The target is a Microbacterium protein annotated as a polyketide cyclase / dehydrase and lipid transport protein, or possibly one domain of it. The site lies across several β-strands and their adjoining loops.

Target sequence: MISTMDAVVDIDRPVDEVYRRWTDFDDLPDLLPSVERVERVDDDVTHWDARVGGLRRSFYATTVEEIPNQQISWTSDTGRQHNGIVMFTRLTSDRTRLELRLAWVPESFLERTGARLGIDRQIAERDLARFTQRVEDAPAIEPPVPW

Starting minibinder, 76 residues: LDLDNIRGPRVLEHGLIFIFRLVREAGVERMEAKAIAREIYTALMDDLRRRGLDSITYRDFLRFVAREFRRIKARQ

In silico complex, binder last:
């Protein structure tokens, strides 16, 4: 049996801005309350320190696919095993849909009958609402300049 | 475990990730596994589209992946 969680928000900012904010790992803890730290440790691997319901969780995520301004998919097998997809859809030139999809397998039958769940939908929705608020409250970001 | 109980868009929704993990379990290096997984996923989605299908059982998914993986490795 595969457990899943889907959460969606619409953000009144251009898709390239929303994507940039989601992938700015130095700033991400300020945008997502459950995230305490994110660090890139290889081109396709990040390390996450999160706090969910007062419990600390740490894991490595391997990026399986990244399509700029459209989609990031990953898998993690350290800590709680899970797969994730975040999708970014341009609704208008100034409005983006962000959709988070997570999937995991419960570890045992006893866990399937208990409340030892993965990411709670309510927590994810709260995190995405804060992300939305913070992104919408920031000054508009000009198109990227060469670095 | 009843593999036929895992059906529909959920398998395909995370299909690329599942294929990547299966290829990694076969011992393929991480970057090569991404390339192989994308090739198999594209072939699967093309096959389903040609047949007018929007879902697949987990059993048929695994059979497809195994067949395509063997085909790709034999080509190398």
């Amino acid at each position: 049996m595969i457990s899943t969680m889907d959460a969606v928000v619409d953000i009144d900012r251009p898709v390239d801005e929303v994507y940039r904010r989601w992938t700015d790992f130095d700033d991400l803890p300020d945008l997502l309350p459950s995230v305490e730290r994110v660090e890139r440790v290889d081109d396709d691997v990040t390390h996450w320190d999160a706090r969910v319901g007062g419990l600390r969780r740490s894991f490595y995520a391997t990026t399986v696919e990244e399509i700029p301004n459209q989609q990031i998919s990953w898998t993690s097998d350290t800590g709680r095993q899970h797969n994730g997809i975040v999708m970014f859809t341009r609704l208008t030139s100034d409005r983006t849909r962000l959709e988070l999809r997570l999937a995991w397998v419960p570890e045992s039958f006893l866990e399937r009958t208990g409340a030892r769940l993965g990411i709670d939908r309510q927590i994810a929705e709260r995190d995405l609402a804060r992300f939305t608020q913070r992104v919408e409250d920031a000054p508009a970001i000009e198109p990227p300049v060469p670095w | 475990l009843d593999l036929d109980n895992i059906r529909g868009p959920r398998v395909l929704e995370h299909g690329l990730i599942f294929i990547f993990r299966l290829v990694r379990e076969a011992g393929v290096e991480r970057m090569e596994a991404k390339a192989i997984a994308r090739e198999i996923y594209t072939a699967l989605m093309d096959d389903l589209r040609r047949r007018g299908l929007d879902s697949i059982t987990y059993r048929d998914f695994l059979r497809f992946v195994a067949r395509e993986f063997r085909r790709i490795k034999a080509r190398q």

The binder met this site mainly through its first two helices and the loop preceding them. All structures and outcomes here were computed rather than measured, and real binding may differ.

The R10N mutation replaced a helix 1 arginine that lay against target Thr4 and formed a salt bridge with Asp6. It was predicted to spare affinity, and the starting design remained the running best. The asparagine only grazed target Thr4, suggesting that the salt bridge was dispensable.

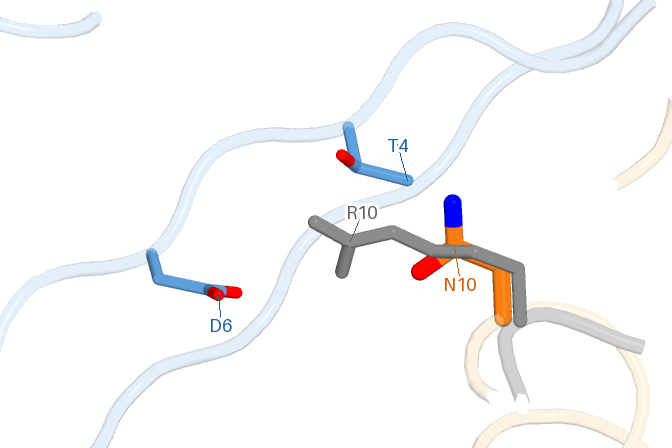
R10N beside target Thr4 and Asp6, with the old side chain in gray, the new one in orange and target residues in blue. Throughout, dashed lines are the polar contacts of just the one model drawn; the text follows the consensus of the predictions, so the two can differ.

L1K changed a loop residue with no lasting target contact, while K34L removed a helix 2 lysine that paired with target Asp44 and hydrogen-bonded to the Thr63 backbone. With both mutations, engagement was expected to be impaired. No reliable bound structure emerged. Leucine can make neither polar contact, a plausible cause, although L1K may have contributed.

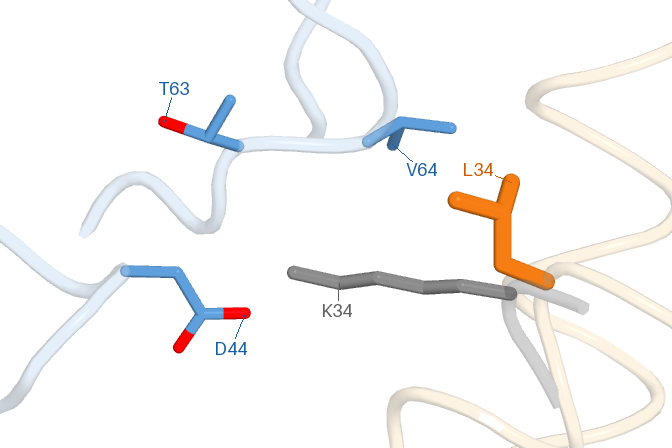
K34L beside target Asp44, Thr63 and Val64.

F18L and F20L removed two aromatic rings from helix 1, the first resting on target Ile2 and the second on Val64 and Thr75. Following these mutations, the modelled complex was less stable. Its geometry was uncertain, but the smaller leucines may have covered those surfaces less fully.

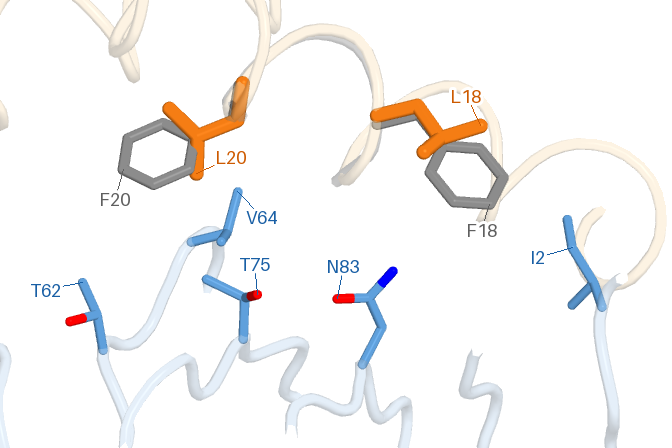
F18L and F20L laid onto the earlier pose, near target Ile2, Val64 and Thr75.

E13Y replaced a helix 1 glutamate salt-bridged to target Arg101, and I17F an isoleucine nestled against target Ser73, Asn83 and Ile85. Placed in the running best, the pair shifted predicted binding unfavorably. The binder could not be positioned with confidence; one or both rings may have been too bulky against the strands.

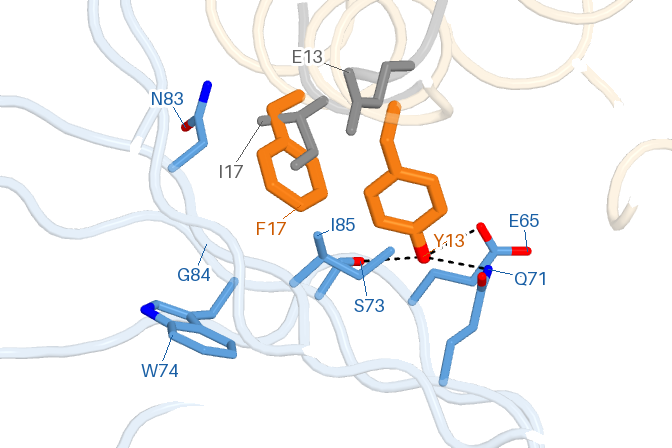
E13Y and I17F near target Ser73, Asn83 and Ile85.

F20I alone altered the binder ring covering target Val64 and Thr75. According to the prediction, this variant bound worse than the running best. It had no well-defined placement, and the result suggested that hydrophobicity was insufficient here without phenylalanine's broad, flat shape.

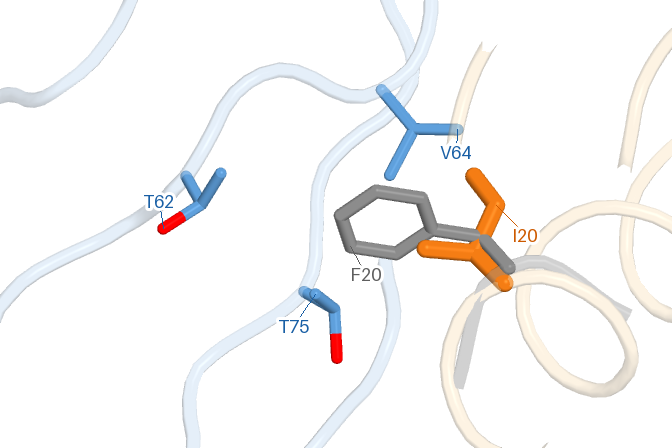
F20I laid onto the earlier pose, beside target Thr62, Val64 and Thr75.

I17V shortened the side chain touching target Ser73, Asn83 and Ile85, while R21E replaced a helix 1 arginine hydrogen-bonded to target Thr75. Together they compromised computed affinity, leaving the bound arrangement unclear. Reduced packing or a new negative charge near target Asp77 could have been responsible.

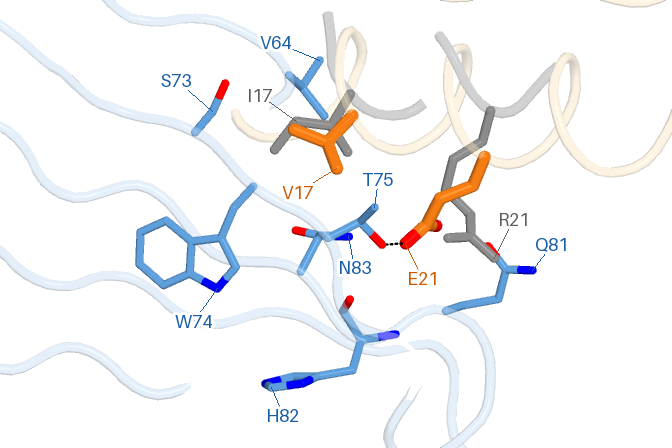
I17V and R21E near target Ser73, Thr75, Gln81 and Asn83.

E13M removed the glutamate that paired with target Arg101 but also sat close to the like-charged Asp6. With this mutation, engagement was expected to be preserved, and the running best stayed unchanged. Methionine settled against target Ile85 and Met87, so nonpolar packing and relief of repulsion may have offset the lost salt bridge.

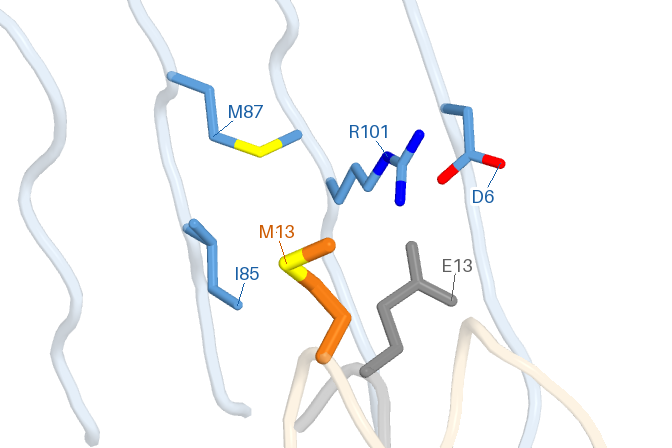
E13M among target Asp6, Ile85, Met87 and Arg101.

L16S replaced a helix 1 leucine lying on target Val64 and Glu65, and K34E reversed the charge facing target Asp44. Following both, the complex was predicted to be less stable. No dependable pose was available, but serine probably offered less packing, and glutamate could have repelled the aspartate.

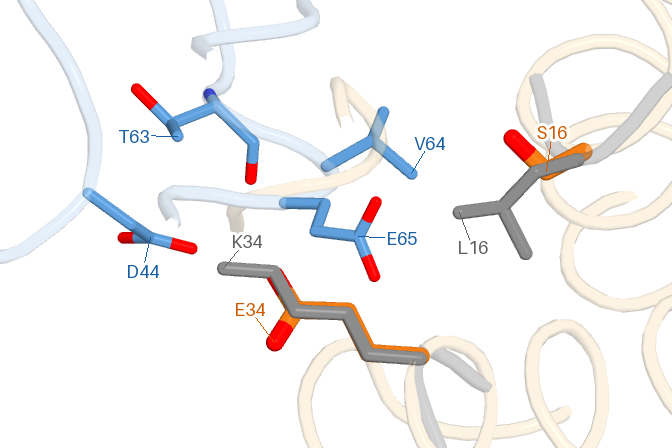
L16S and K34E laid onto the earlier pose, near target Asp44, Val64 and Glu65.

R21H and K34W exchanged the arginine bonded to target Thr75 and the lysine bonded to target Asp44 and Thr63 for rings. In the running best, they shifted modelled binding unfavorably. The new contacts could not be assigned, though neither ring was likely to reproduce the reach and charge of the original side chain.

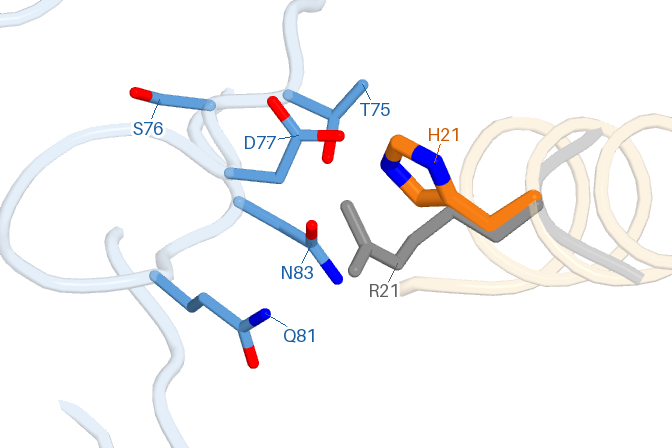
R21H laid onto the earlier pose, near target Thr75, Asp77 and Gln81.

M31G removed a helix 2 side chain that only brushed target Asp44. According to the prediction, the variant bound much like the running best, which was still the starting design. Glycine made no persistent contact, and the methionine had apparently contributed little.

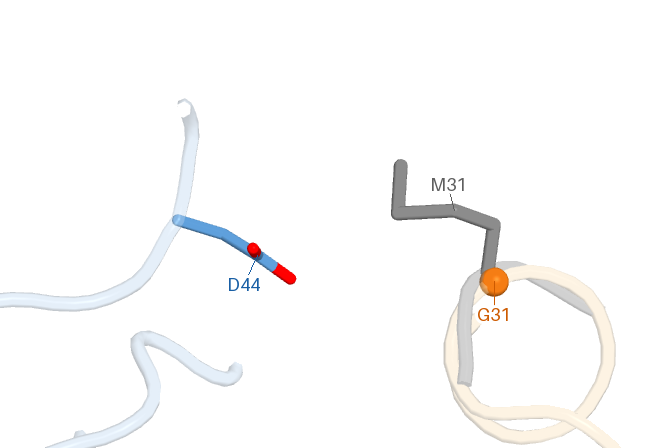
M31G beside target Asp44.

H14F changed a helix 1 histidine seated against target Ile85, Arg101, Leu102 and Ala103, while M31Y changed the methionine beside target Asp44. The mutations greatly boosted predicted affinity, and both were carried forward in a new running best. Binder Phe14 kept the histidine's contacts and added target Asn83, while binder Tyr31 leaned on target Asp44 and hydrogen-bonded to it. A nonpolar ring may have suited the largely hydrophobic patch, and tyrosine supplied a donor that methionine lacked, but neither mutation was tested alone.

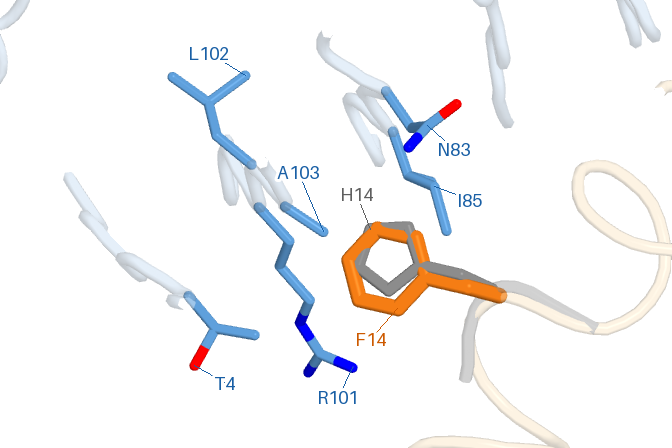
H14F among target Asn83, Ile85, Arg101, Leu102 and Ala103.

I6Y altered a loop residue touching target Ile2, and R30K a helix 2 arginine that bridged target Asp42 and Asp44 and lay against Thr62. With the pair, engagement was expected to be severely impaired. Tyrosine found no stable contact, while lysine kept both salt bridges but lost target Thr62. Either loss of packing could have mattered, since retaining the charge pairs was not enough.

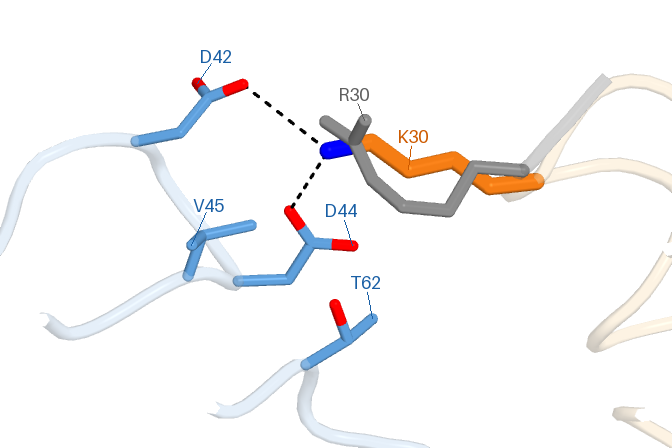
R30K beside target Asp42, Asp44 and Thr62.

N5E replaced a loop asparagine in faint contact with target Met1 and Ile2. Following this mutation, the modelled complex was about equally stable, and the change was not kept. Glutamate had no consistent partner, so little seemed to have been lost or gained.

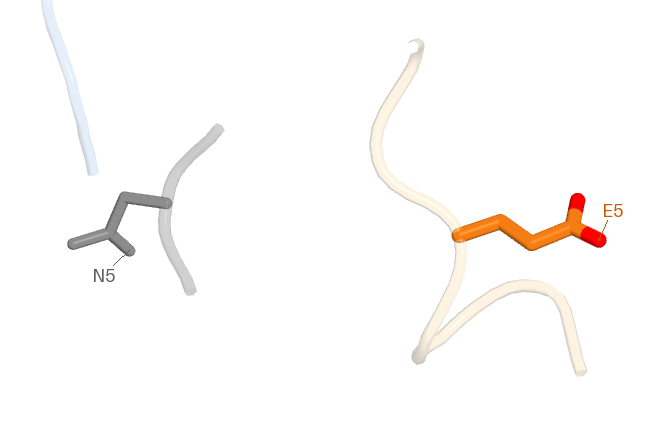
N5E with the old binder laid onto the new pose and no target residue close enough to draw.

F20H substituted the ring that now rested on target Thr62, Val64 and Thr75. In the running best, it caused a large unfavorable shift in predicted binding, and no trustworthy pose remained. Histidine is aromatic but smaller and more polar; taken with F20I, this suggested a need for both ring shape and hydrophobicity.

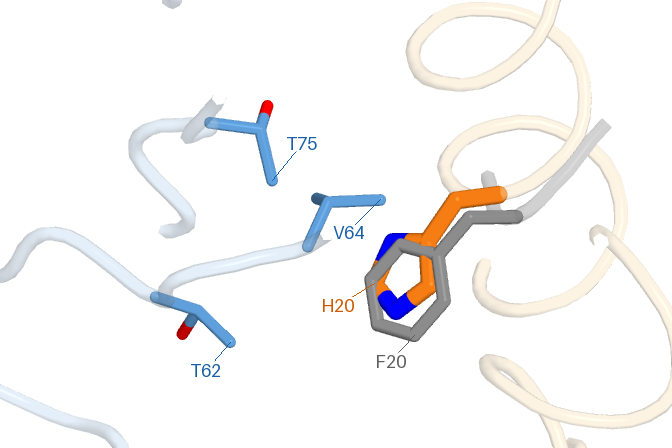
F20H beside target Thr62, Val64 and Thr75.

R7L changed a loop arginine with no sustained target contact. According to the prediction, the variant bound better than the running best and took its place. Leucine did not engage the target either. Elsewhere, binder Leu1 gained contact with target Met1 and Ile2, and binder Phe14 with target Gly84. Binder Glu13 no longer sat close to target Asp6, and binder Ile17 lost target Ile85. The loop may have resettled, but contacts at the mutated position did not explain the gain.

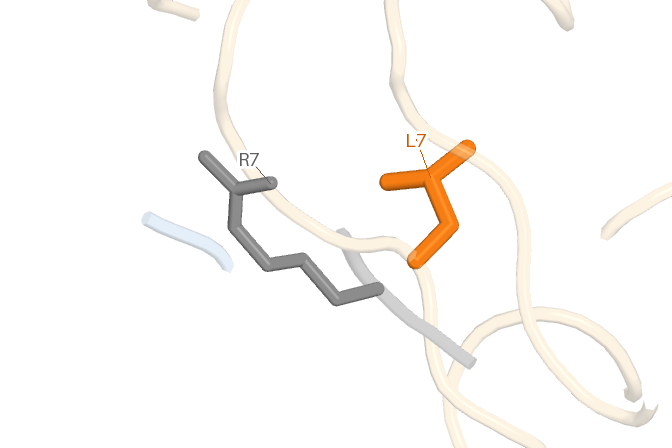
R7L, with no target residue close enough to draw.

N5M replaced the loop asparagine grazing target Met1, and R30N the arginine spanning target Asp42, Asp44 and Thr62. The mutations compromised predicted affinity and were not retained. Binder Met5 lay against target Met1 and Ile2, and binder Leu1 reached target Val105. However, binder Asn30 made only a hydrogen bond to target Asp44, and binder Tyr31 lost its hold on that residue. The losses at the acidic loop probably outweighed the added packing.

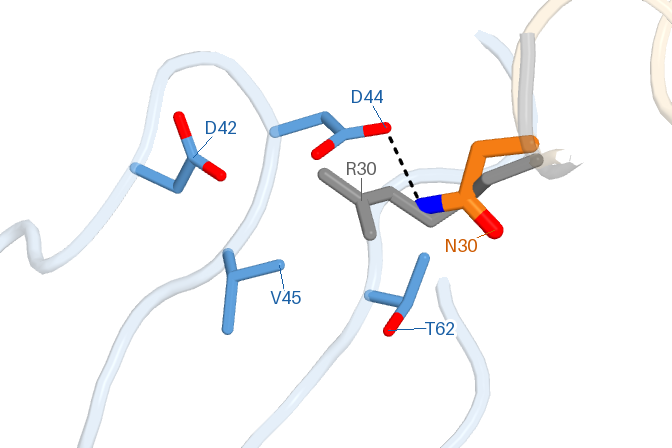
R30N beside target Asp42, Asp44 and Thr62.

The best design overall carried R7L, H14F and M31Y. It had a confidently modelled interface and was predicted to bind far better than the start.

Final sequence: LDLDNILGPRVLEFGLIFIFRLVREAGVERYEAKAIAREIYTALMDDLRRRGLDSITYRDFLRFVAREFRRIKARQ

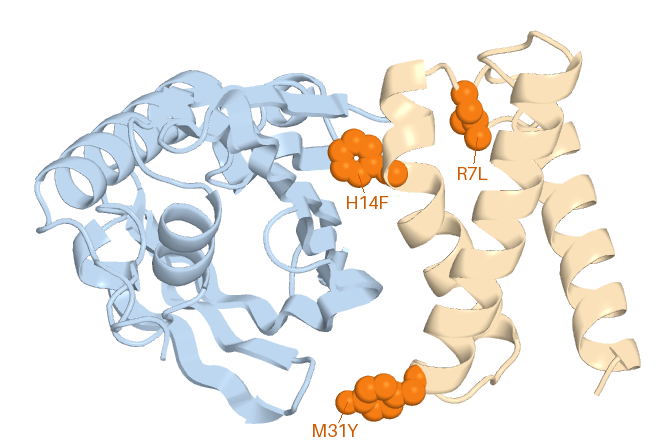
The final complex, with the target in pale blue, the binder in pale orange and the side chains changed by R7L, H14F and M31Y as orange spheres.

The predictions favored a binder with a hydrophobic helix 1 face against the strands. Binder Phe20, over target Val64 and Thr75, had the clearest support, as both isoleucine and histidine fared worse. Binder Phe14, Leu16, Ile17 and Phe18 completed that face, although each was tested only alongside another mutation.

Around this core, the favored design met acidic target residues with positive charges and hydrogen-bond donors: binder Arg30, Tyr31 and Lys34 at the target's Asp42–Asp44 loop, binder Arg21 at target Thr75 and Asp77, and the untested binder Arg38 at target Glu65. Leucine was preferred to arginine at binder position 7, while positions 5, 10 and 13 each tolerated a substitution. Within the limits of paired mutations, the predictions argued against shrinking the hydrophobic face, adding rings at binder positions 6, 13 and 17, or replacing binder Arg21, Arg30 or Lys34.